Client: How does a nanobody grip a site where exposed hydrophobic side chains sit among acidic and basic ones? The target is an HD domain-containing protein from Desulfovibrionaceae.

Target: MNKLLTDLKKEAKAMASALPVPVFYRDLETQIEFARDMFFDHPLIIRLQEDVLPFLYDEYAHGIYHSKKVAIEAGAIILKEGDEMDGDRVRELVLLAQFGGLLHDCCRLDENHAIRGSETSKVILNNYPLSERSKELIAESIARHEAFKPEKPIENDPELALLSGALYDADKFRWGPDNFSTTLWEICDYEDWTVEEIIEKFPKGLEIIKSIESTFRTETGKEYGPEMIAQGINIGSAIYEKLVEYSKDPKYLPQEEPERLL

Starting nanobody: EVQLVESGGGVVQPGGSLRLSCAASGSPISSLDLYWYRQAAGIERELIATISVVGKSYYVDSVKGRFTISRDNSENTMYLQMNSLRAEDTGLYYCAAFLRRGRFGRDYWGQGTLVTVSS

Backbone model:
């Protein structure tokens, strides 16, 4: 990643840190604390982290960090939404959400990555002490986690609706302020975009992020997700202005004698 | 870029064995997550085995204990040893690889090799 983009990444992190913490984290503090305790202390989650690490990426801490956030926040959504359900069953669904959170990005195959992640989850979970129902709930929830694809209707399966919705919403919370600390830069590296290509694509990228705001599936996601998306748009708009400004700055322009850089 | 070529398919009787090979070029397999898929007629392709860059292997129930995925980094080749073959194992077998780049990556597919288990 060149110097211009490196400086923008640092500035984006600073902008995100200066914004107010999204209200989700205040209002669901108790649920998040429980889900965090489960994530770090539950023996099956600890085992799953070890199994998933080799499939996540080339930087151990980075990818597990994303999957950790999704796992914990999906669990928190389930606790909030399931307050009238049987307590033991809610705790089990939180566990399954944390499985889904860790597994949802473990296999990124072309064109159908959610379906591939779902298939890979079944292979990894084969040796886990989970019922076949639980494994199918996890796999189906992973298969459903993409925005803008038609979702197959869920008929008479409120547990699948809750689990898949919570996983989706927690994953899409990453398009808020987190987008500009991690996800954008990972996409730029994956696509190998030049600064000029990033400038060209950026306005449409902001439109795509804005459109996520209306796709949240749980009542919790619908209530709290729009604030996160709005914060992401605020950071993104500021970063776009700086990207354009910096692209014209002599400090970032290529030197006249590029062969001496070999 | 990365290219994958399967070999070793053929016709075998029930209870027999075959060893499939997947030769890679364009990248060391030591940097790849590696997969075997199979596709029976009229059925969607299914993942049956995977081996990570650190050598952990995983299998679906239907092949566990009968199939062994392995890699030989010096030959840049992945293998699938298939024992105790059943008629249900008949299908096209594909190797696939995932070359990681941060949290993302690019997958690559072989052309498939046919395995027929019949008496």
């Amino acid at each position: 990643m060149n110097k211009l983009l490196t400086d923008l990444k640092k500035e984006a992190k600073a902008m995100a840190s200066a914004l107010p913490v999204p209200v989700f984290y205040r209002d669901l503090e108790t649920q998040i604390e429980f889900a965090r305790d489960m994530f770090f202390d539950h023996p099956l989650i600890i085992r799953l982290q070890e199994d998933v690490l080799p499939f996540l990426y080339d930087e151990y801490a980075h990818g597990i960090y994303h999957s950790k956030k999704v796992a914990i926040e999906a669990g928190a959504i389930i606790l909030k939404e399931g307050d009238e359900m049987d307590g033991d069953r809610v705790r089990e669904l939180v566990l399954l959400a944390q499985f889904g959170g860790l597994l949802h990005d473990c296999c990124r195959l072309d064109e159908n990555h959610a379906i591939r992640g779902s298939e890979t989850s079944k292979v990894i979970l084969n040796n886990y002490p989970l019922s076949e129902r639980s494994k199918e709930l996890i796999a189906e929830s992973i298969a459903r986690h993409e925005a803008f694809k038609p979702e197959k209707p869920i008929e008479n399966d409120p547990e699948l609706a809750l689990l898949s919705g919570a996983l989706y919403d927690a994953d899409k919370f990453r398009w808020g302020p987190d987008n500009f600390s991690t996800t954008l830069w990972e996409i730029c590296d994956y696509e190998d975009w030049t600064v000029e290509e990033i400038i060209e694509k950026f306005p449409k990228g902001l439109e795509i992020i804005k459109s996520i705001e209306s796709t949240f599936r749980t009542e919790t996601g619908k209530e709290y997700g729009p604030e996160m998306i709005a914060q992401g748009i605020n950071i993104g708009s500021a970063i776009y202005e700086k990207l354009v400004e910096y692209s014209k700055d002599p400090k970032y322009l290529p030197q006249e004698e590029p062969e001496r850089l070999l | 870029e990365v290219q994958l070529v399967e070999s070793g398919g053929g016709v075998v009787q029930p209870g027999g064995s075959l060893r499939l090979s997947c030769a890679a070029s364009g990248s060391p397999i030591s940097s790849l997550d590696l997969y075997w898929y199979r596709q029976a007629a009229g059925i969607e392709r299914e993942l049956i085995a995977t081996i990570s860059v650190v050598g952990k292997s995983y299998y679906v129930d239907s092949v566990k204990g009968r199939f062994t995925i392995s890699r030989d980094n010096s030959e840049n080749t992945m293998y699938l040893q298939m024992n105790s073959l059943r008629a249900e194992d008949t299908g096209l077998y594909y190797c696939a690889a995932f070359l990681r780049r941060g949290r993302f990556g690019r997958d690559y597919w072989g052309q498939g090799t046919l395995v027929t288990v019949s008496s």

Consultant: It has to cover the oily patches without burying charges unpaired. All structures and binding changes here are computed predictions, unconfirmed by measurement. Numbering is sequential along each chain, not by an antibody scheme.

Client: The first trial changes binder tyrosine 58 to valine and arginine 101 to asparagine. Tyr58, in CDR2, hydrogen-bonds to target Asp51 and rests against Phe55, Val123 and Ile124. Arg101, in CDR3, bonds to the target backbone at Asp189 and Tyr190. True or false: variant and starting design bind about equally?

Consultant: False; predicted binding is far worse, so the start remains the current lead. No reliable pose emerges, but valine plausibly cannot fill the ring's space.

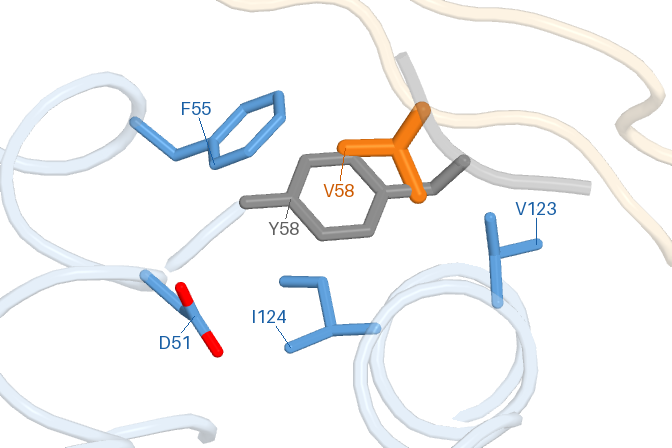
Tyrosine 58 to valine, with the old side chain gray, the new orange, and target Asp51, Phe55, Val123 and Ile124 blue. Dashes in these pictures mark polar contacts in a single prediction; only those that persist from model to model count as bonds in the text.

Client: In CDR2, Ser52 lies against target Pro54 and Phe55, while Val53 grazes Pro54. Would serine 52 to asparagine with valine 53 to proline be a step backward?

Consultant: No, a predicted step forward, and both are kept. Asn52 retains serine's contacts and Pro53 settles against Pro54, although CDR3 loses contacts with target Glu186 and Tyr190. A stiffer, snugger loop may explain the pair's gain.

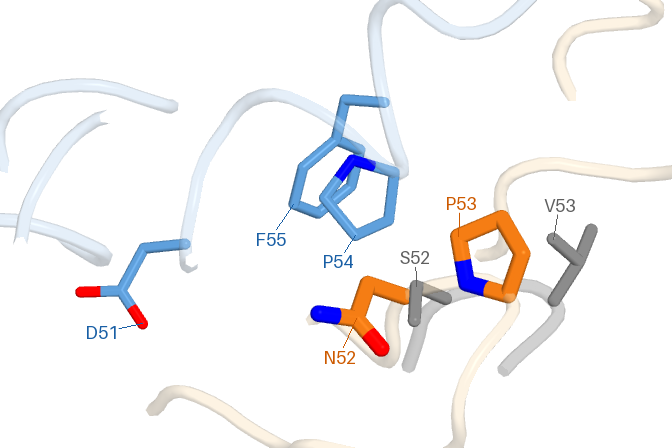
Serine 52 to asparagine and valine 53 to proline, beside target Pro54 and Phe55.

Client: CDR2's Lys56 forms a salt bridge with target Asp51; CDR3's Leu99 has no lasting target contact. Is binding better or worse with lysine 56 to arginine and leucine 99 to aspartate?

Consultant: Far worse in the prediction, with no dependable pose. Arginine keeps the charge, so its bulk may interfere, or aspartate may disturb CDR3.

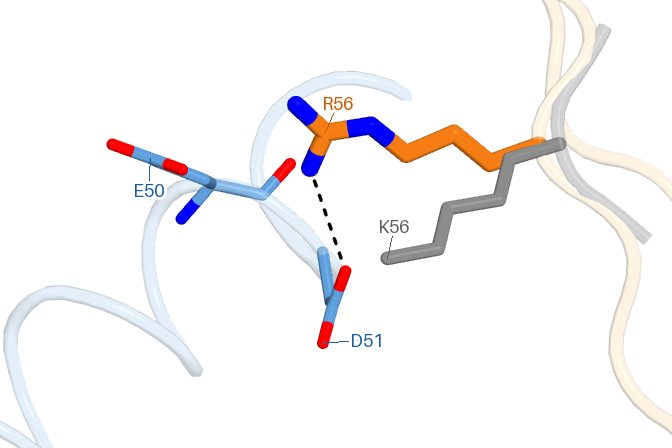
Lysine 56 to arginine, near target Glu50 and Asp51.

Client: CDR1's Asp33 sits against target Phe55, and CDR3's Phe98 brushes Arg108. Do aspartate 33 to alanine and phenylalanine 98 to tyrosine tighten or loosen binding?

Consultant: They are expected to tighten it greatly, and both join the current lead. Ala33 still meets Phe55, while Tyr98 lies against target Arg108 and Leu109. Binder Arg101 gains a salt bridge to target Asp189. Removing a charge beside an oily ring may help, though the replacements come together.

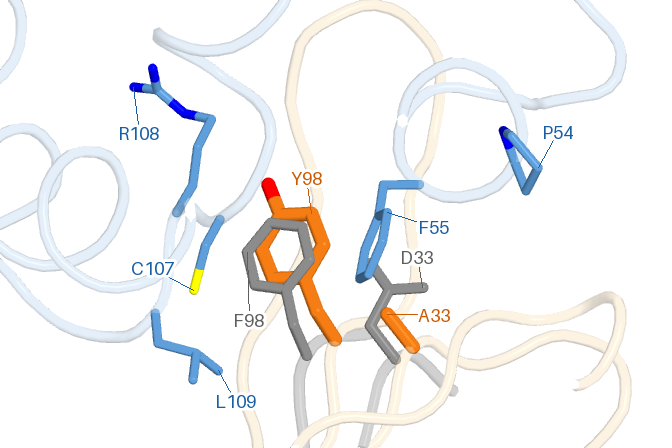
Aspartate 33 to alanine and phenylalanine 98 to tyrosine, with target Phe55, Arg108 and Leu109.

Client: In CDR3, Phe104 touches target Arg108, Thr183 and Ile187, and Arg106 hydrogen-bonds to Tyr190. True or false: phenylalanine 104 to leucine with arginine 106 to tyrosine matches the current lead?

Consultant: True, predicted binding is about equal, and neither is kept. Leu104 touches target Ile187 and Glu191, and Tyr106 hydrogen-bonds to Glu191. Another hydrophobic side chain apparently serves at 104.

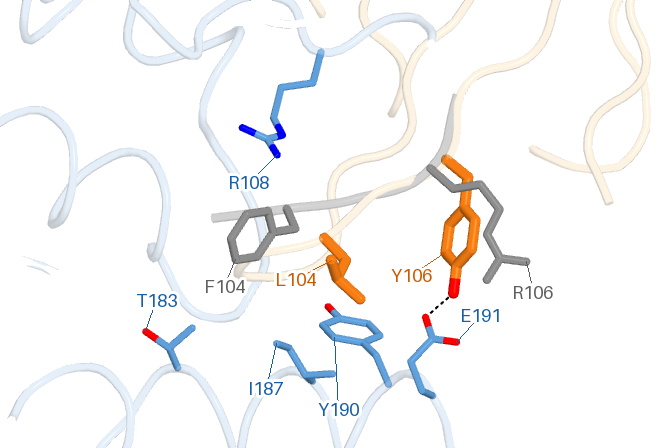
Phenylalanine 104 to leucine and arginine 106 to tyrosine, with target Ile187, Tyr190 and Glu191.

Client: CDR3's Arg100 bonds to the target backbone at Phe55 and Asp105 and touches Leu56. Binder Arg103 pairs with target Asp105 and Asp171 and bonds to His66. Would arginine 100 to methionine with arginine 103 to asparagine be a step backward?

Consultant: Yes, modelled binding worsens sharply. Met100 keeps only Leu56. Asn103 finds hydrogen bonds to target Gly63 and Glu186, but neutral side chains probably cannot replace the lost salt bridges.

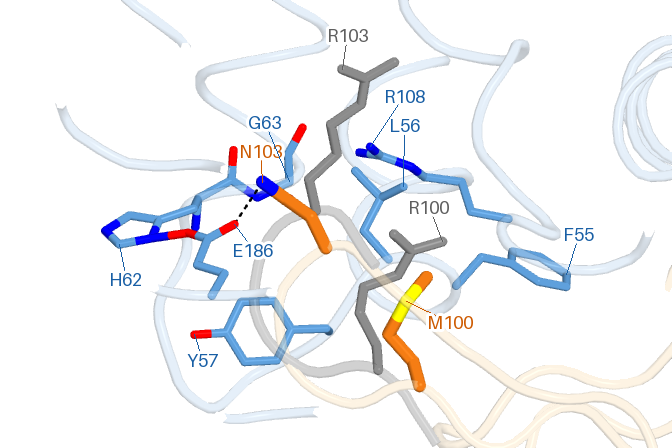
Arginine 100 to methionine and arginine 103 to asparagine, with target Leu56, Gly63 and Glu186.

Client: Binder Tyr58 spans target Asp51, Phe55, Val123 and Ile124, while CDR3's Ala97 hardly reaches Leu109. Tell me whether tyrosine 58 to isoleucine with alanine 97 to lysine is better or worse.

Consultant: Far worse, as computed, and without a trustworthy pose. Both aliphatic replacements at 58 accompany large losses, suggesting the tyrosine matters, although neither is tested alone.

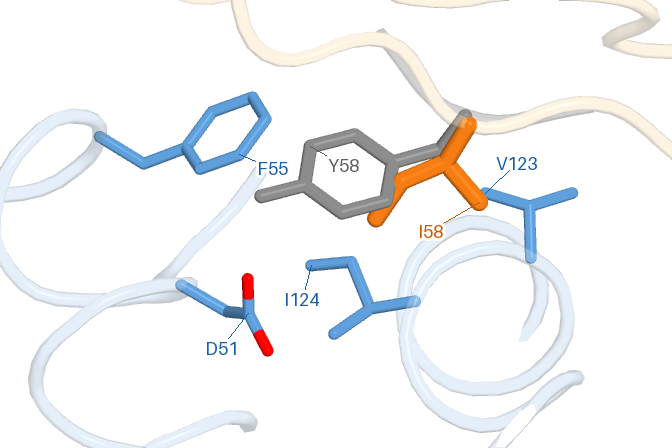
Tyrosine 58 to isoleucine, laid onto the earlier design's pose, with target Asp51, Phe55, Val123 and Ile124.

Client: Binder Phe104 rests on target Arg108, Thr183 and Ile187, and neighbouring Gly105 skims Tyr190. With phenylalanine 104 to glutamate and glycine 105 to aspartate, is binding tightened or loosened?

Consultant: Loosened, by the look of the prediction. Glu104 only grazes target Glu191. The new aspartate pairs with target Arg108, which seemingly cannot repay the lost hydrophobic contact.

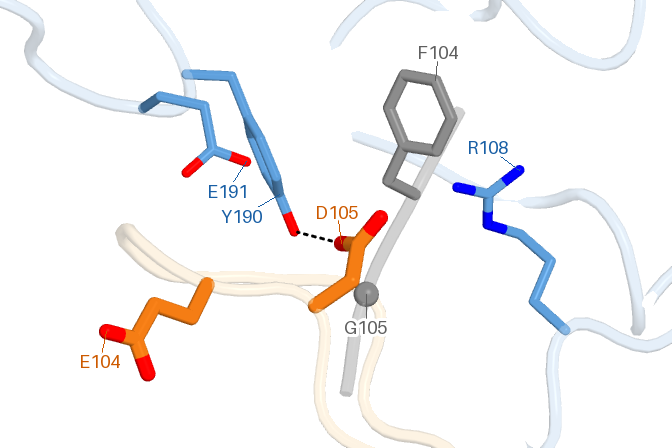
Phenylalanine 104 to glutamate and glycine 105 to aspartate, with the old binder laid onto the new pose, near target Arg108 and Glu191.

Client: CDR1's Tyr35 contacts target Phe55, Cys107 and Leu109; binder Tyr98 covers Arg108 and Leu109. Would binding suffer with tyrosine 35 to phenylalanine and tyrosine 98 to aspartate?

Consultant: Yes, it is predicted to suffer badly. Phe35 retains only Cys107. Asp98 keeps both neighbours and bonds to Arg108's backbone, but a charge against leucine may be costly.

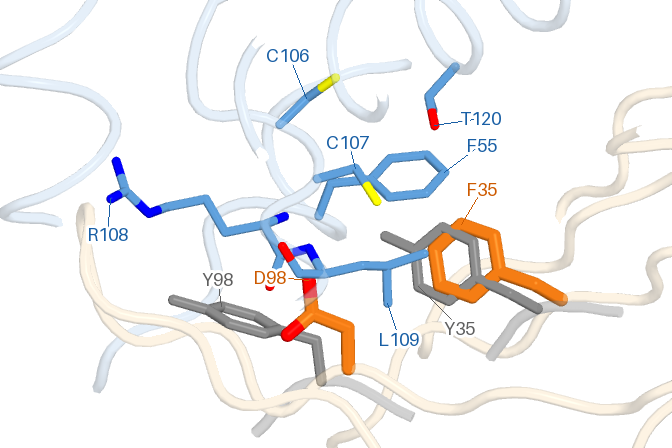
Tyrosine 35 to phenylalanine and tyrosine 98 to aspartate, with target Cys107, Arg108 and Leu109.

Client: Take binder Tyr35 again, against target Phe55 and Leu109, and binder Phe104, against Ile187. True or false: tyrosine 35 to arginine with phenylalanine 104 to tyrosine binds about equally?

Consultant: False; computed binding is far worse. Arg35 barely reaches target Cys106, Cys107 and Thr120, whereas Tyr104 sits against Arg108, Ile187 and Tyr190. Lost packing at 35 seems the likelier cause.

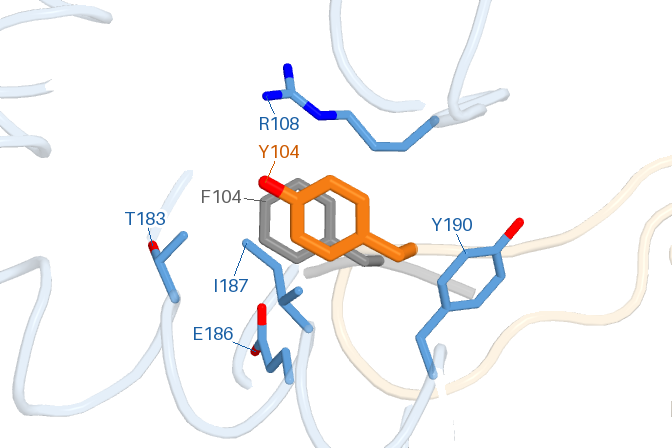
Phenylalanine 104 to tyrosine, with target Arg108, Ile187 and Tyr190.

Client: Binder Arg101 pairs with target Asp189, and binder Arg106 bonds to Tyr190. Would arginine 101 to aspartate with arginine 106 to isoleucine be a step backward?

Consultant: Yes, a large predicted one. Asp101 loses the salt bridge, and Ile106 touches Tyr190 without a hydrogen bond. The acidic target surface probably repels the reversed charge.

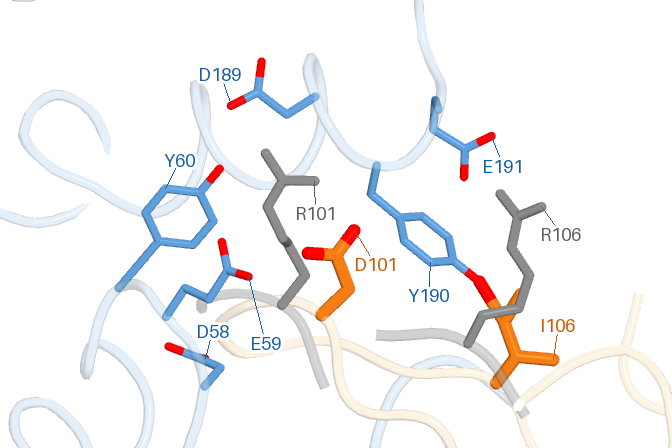
Arginine 101 to aspartate and arginine 106 to isoleucine, near target Asp189 and Tyr190.

Client: Binder Tyr98 lies on target Arg108 and Leu109, and binder Arg100 holds the backbone of target Phe55 and Asp105. Is tyrosine 98 to arginine with arginine 100 to asparagine better or worse?

Consultant: Much worse, as modelled. Asn100 bonds to the target backbone at Phe55 and Tyr57. Arg98 bonds to Arg108's backbone but leaves Leu109 and brings like charges together, which may outweigh the new bonds.

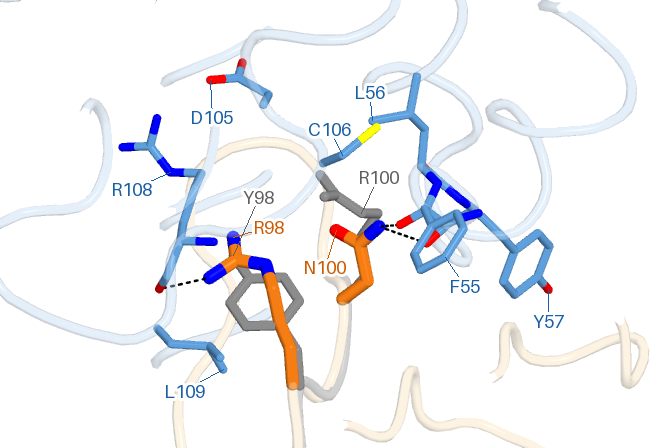
Tyrosine 98 to arginine and arginine 100 to asparagine, with target Phe55, Tyr57 and Arg108.

Client: CDR2's Tyr59 bonds through its backbone to target Asn126, and binder Arg106 bonds to Tyr190. Do tyrosine 59 to aspartate and arginine 106 to serine tighten or loosen binding?

Consultant: Seemingly neither, in the prediction, so the current lead stays. Both new residues make only glancing contact, suggesting those bonds are dispensable.

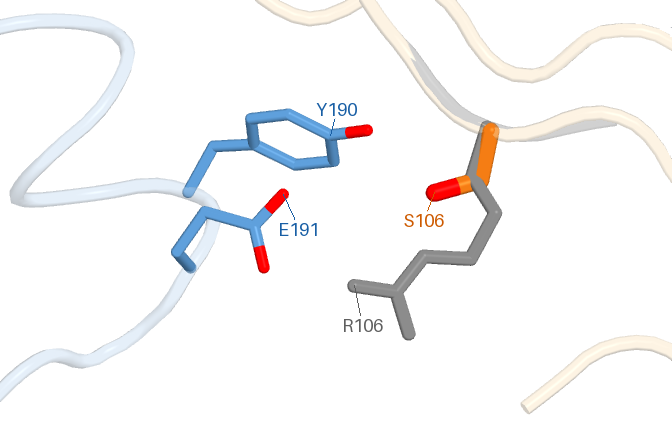
Arginine 106 to serine, beside target Tyr190 and Glu191.

Client: With binder Tyr98 on target Arg108 and Leu109, and binder Arg106 on Tyr190, would binding suffer from tyrosine 98 to phenylalanine and arginine 106 to lysine?

Consultant: No, it is expected to hold steady; neither is adopted. Phe98 keeps both contacts, and Lys106 still touches Tyr190. The hydroxyl at 98 looks unnecessary, hinting that Ala33 matters more in their earlier joint gain.

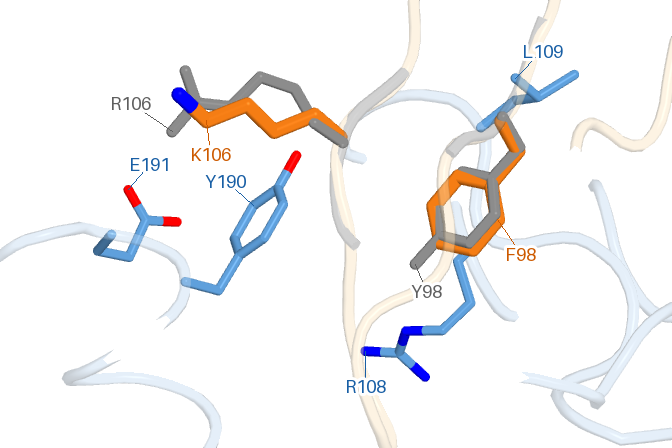
Tyrosine 98 to phenylalanine and arginine 106 to lysine, with target Arg108, Leu109 and Tyr190.

Client: Binder Asn52 meets target Pro54 and Phe55; CDR3's Ala96 meets Leu109. True or false: asparagine 52 to valine with alanine 96 to valine leaves binding about equal?

Consultant: False; predicted binding is far worse. Val52 keeps its neighbours, but Val96 only grazes target Arg116, and binder Tyr35 and Tyr37 lose Leu109 too. Extra bulk at 96 may displace that leucine.

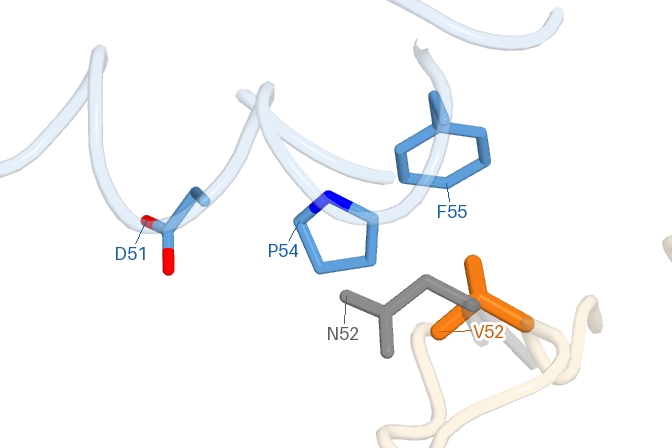
Asparagine 52 to valine, with target Asp51, Pro54 and Phe55.

Client: Which design comes out best?

Consultant: The one carrying Ala33, Asn52, Pro53 and Tyr98. It is predicted to bind far better than the start, with a confidently modelled interface.

Final design: EVQLVESGGGVVQPGGSLRLSCAASGSPISSLALYWYRQAAGIERELIATINPVGKSYYVDSVKGRFTISRDNSENTMYLQMNSLRAEDTGLYYCAAYLRRGRFGRDYWGQGTLVTVSS

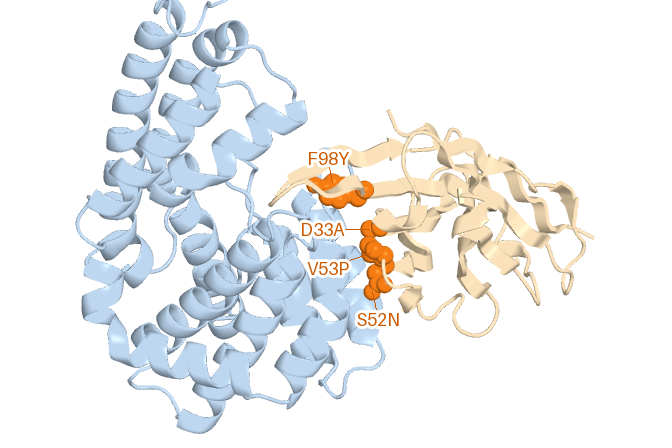
The final complex, with the target pale blue, the binder pale orange and side chains changed from the start as orange spheres.

Client: What does this target want from a binder?

Consultant: Replacements come in pairs, so individual roles are inferred. The predictions favor covering target Pro54 and Phe55 with binder Ala33, Asn52, Pro53 and Tyr58, while Lys56 pairs with target Asp51. Around target Leu109, they favor binder Tyr35, a small Ala96 and an aromatic ring at 98. In CDR3, they favor arginines at 100, 101 and 103 for the target's backbone and aspartates, and a hydrophobic residue at 104. Binder positions 59 and 106 look tolerant.

They disfavor aliphatic residues at 58, bulk at 96, charges at 35, 98 or 104, and neutralizing or reversing the arginines that face the target's acids.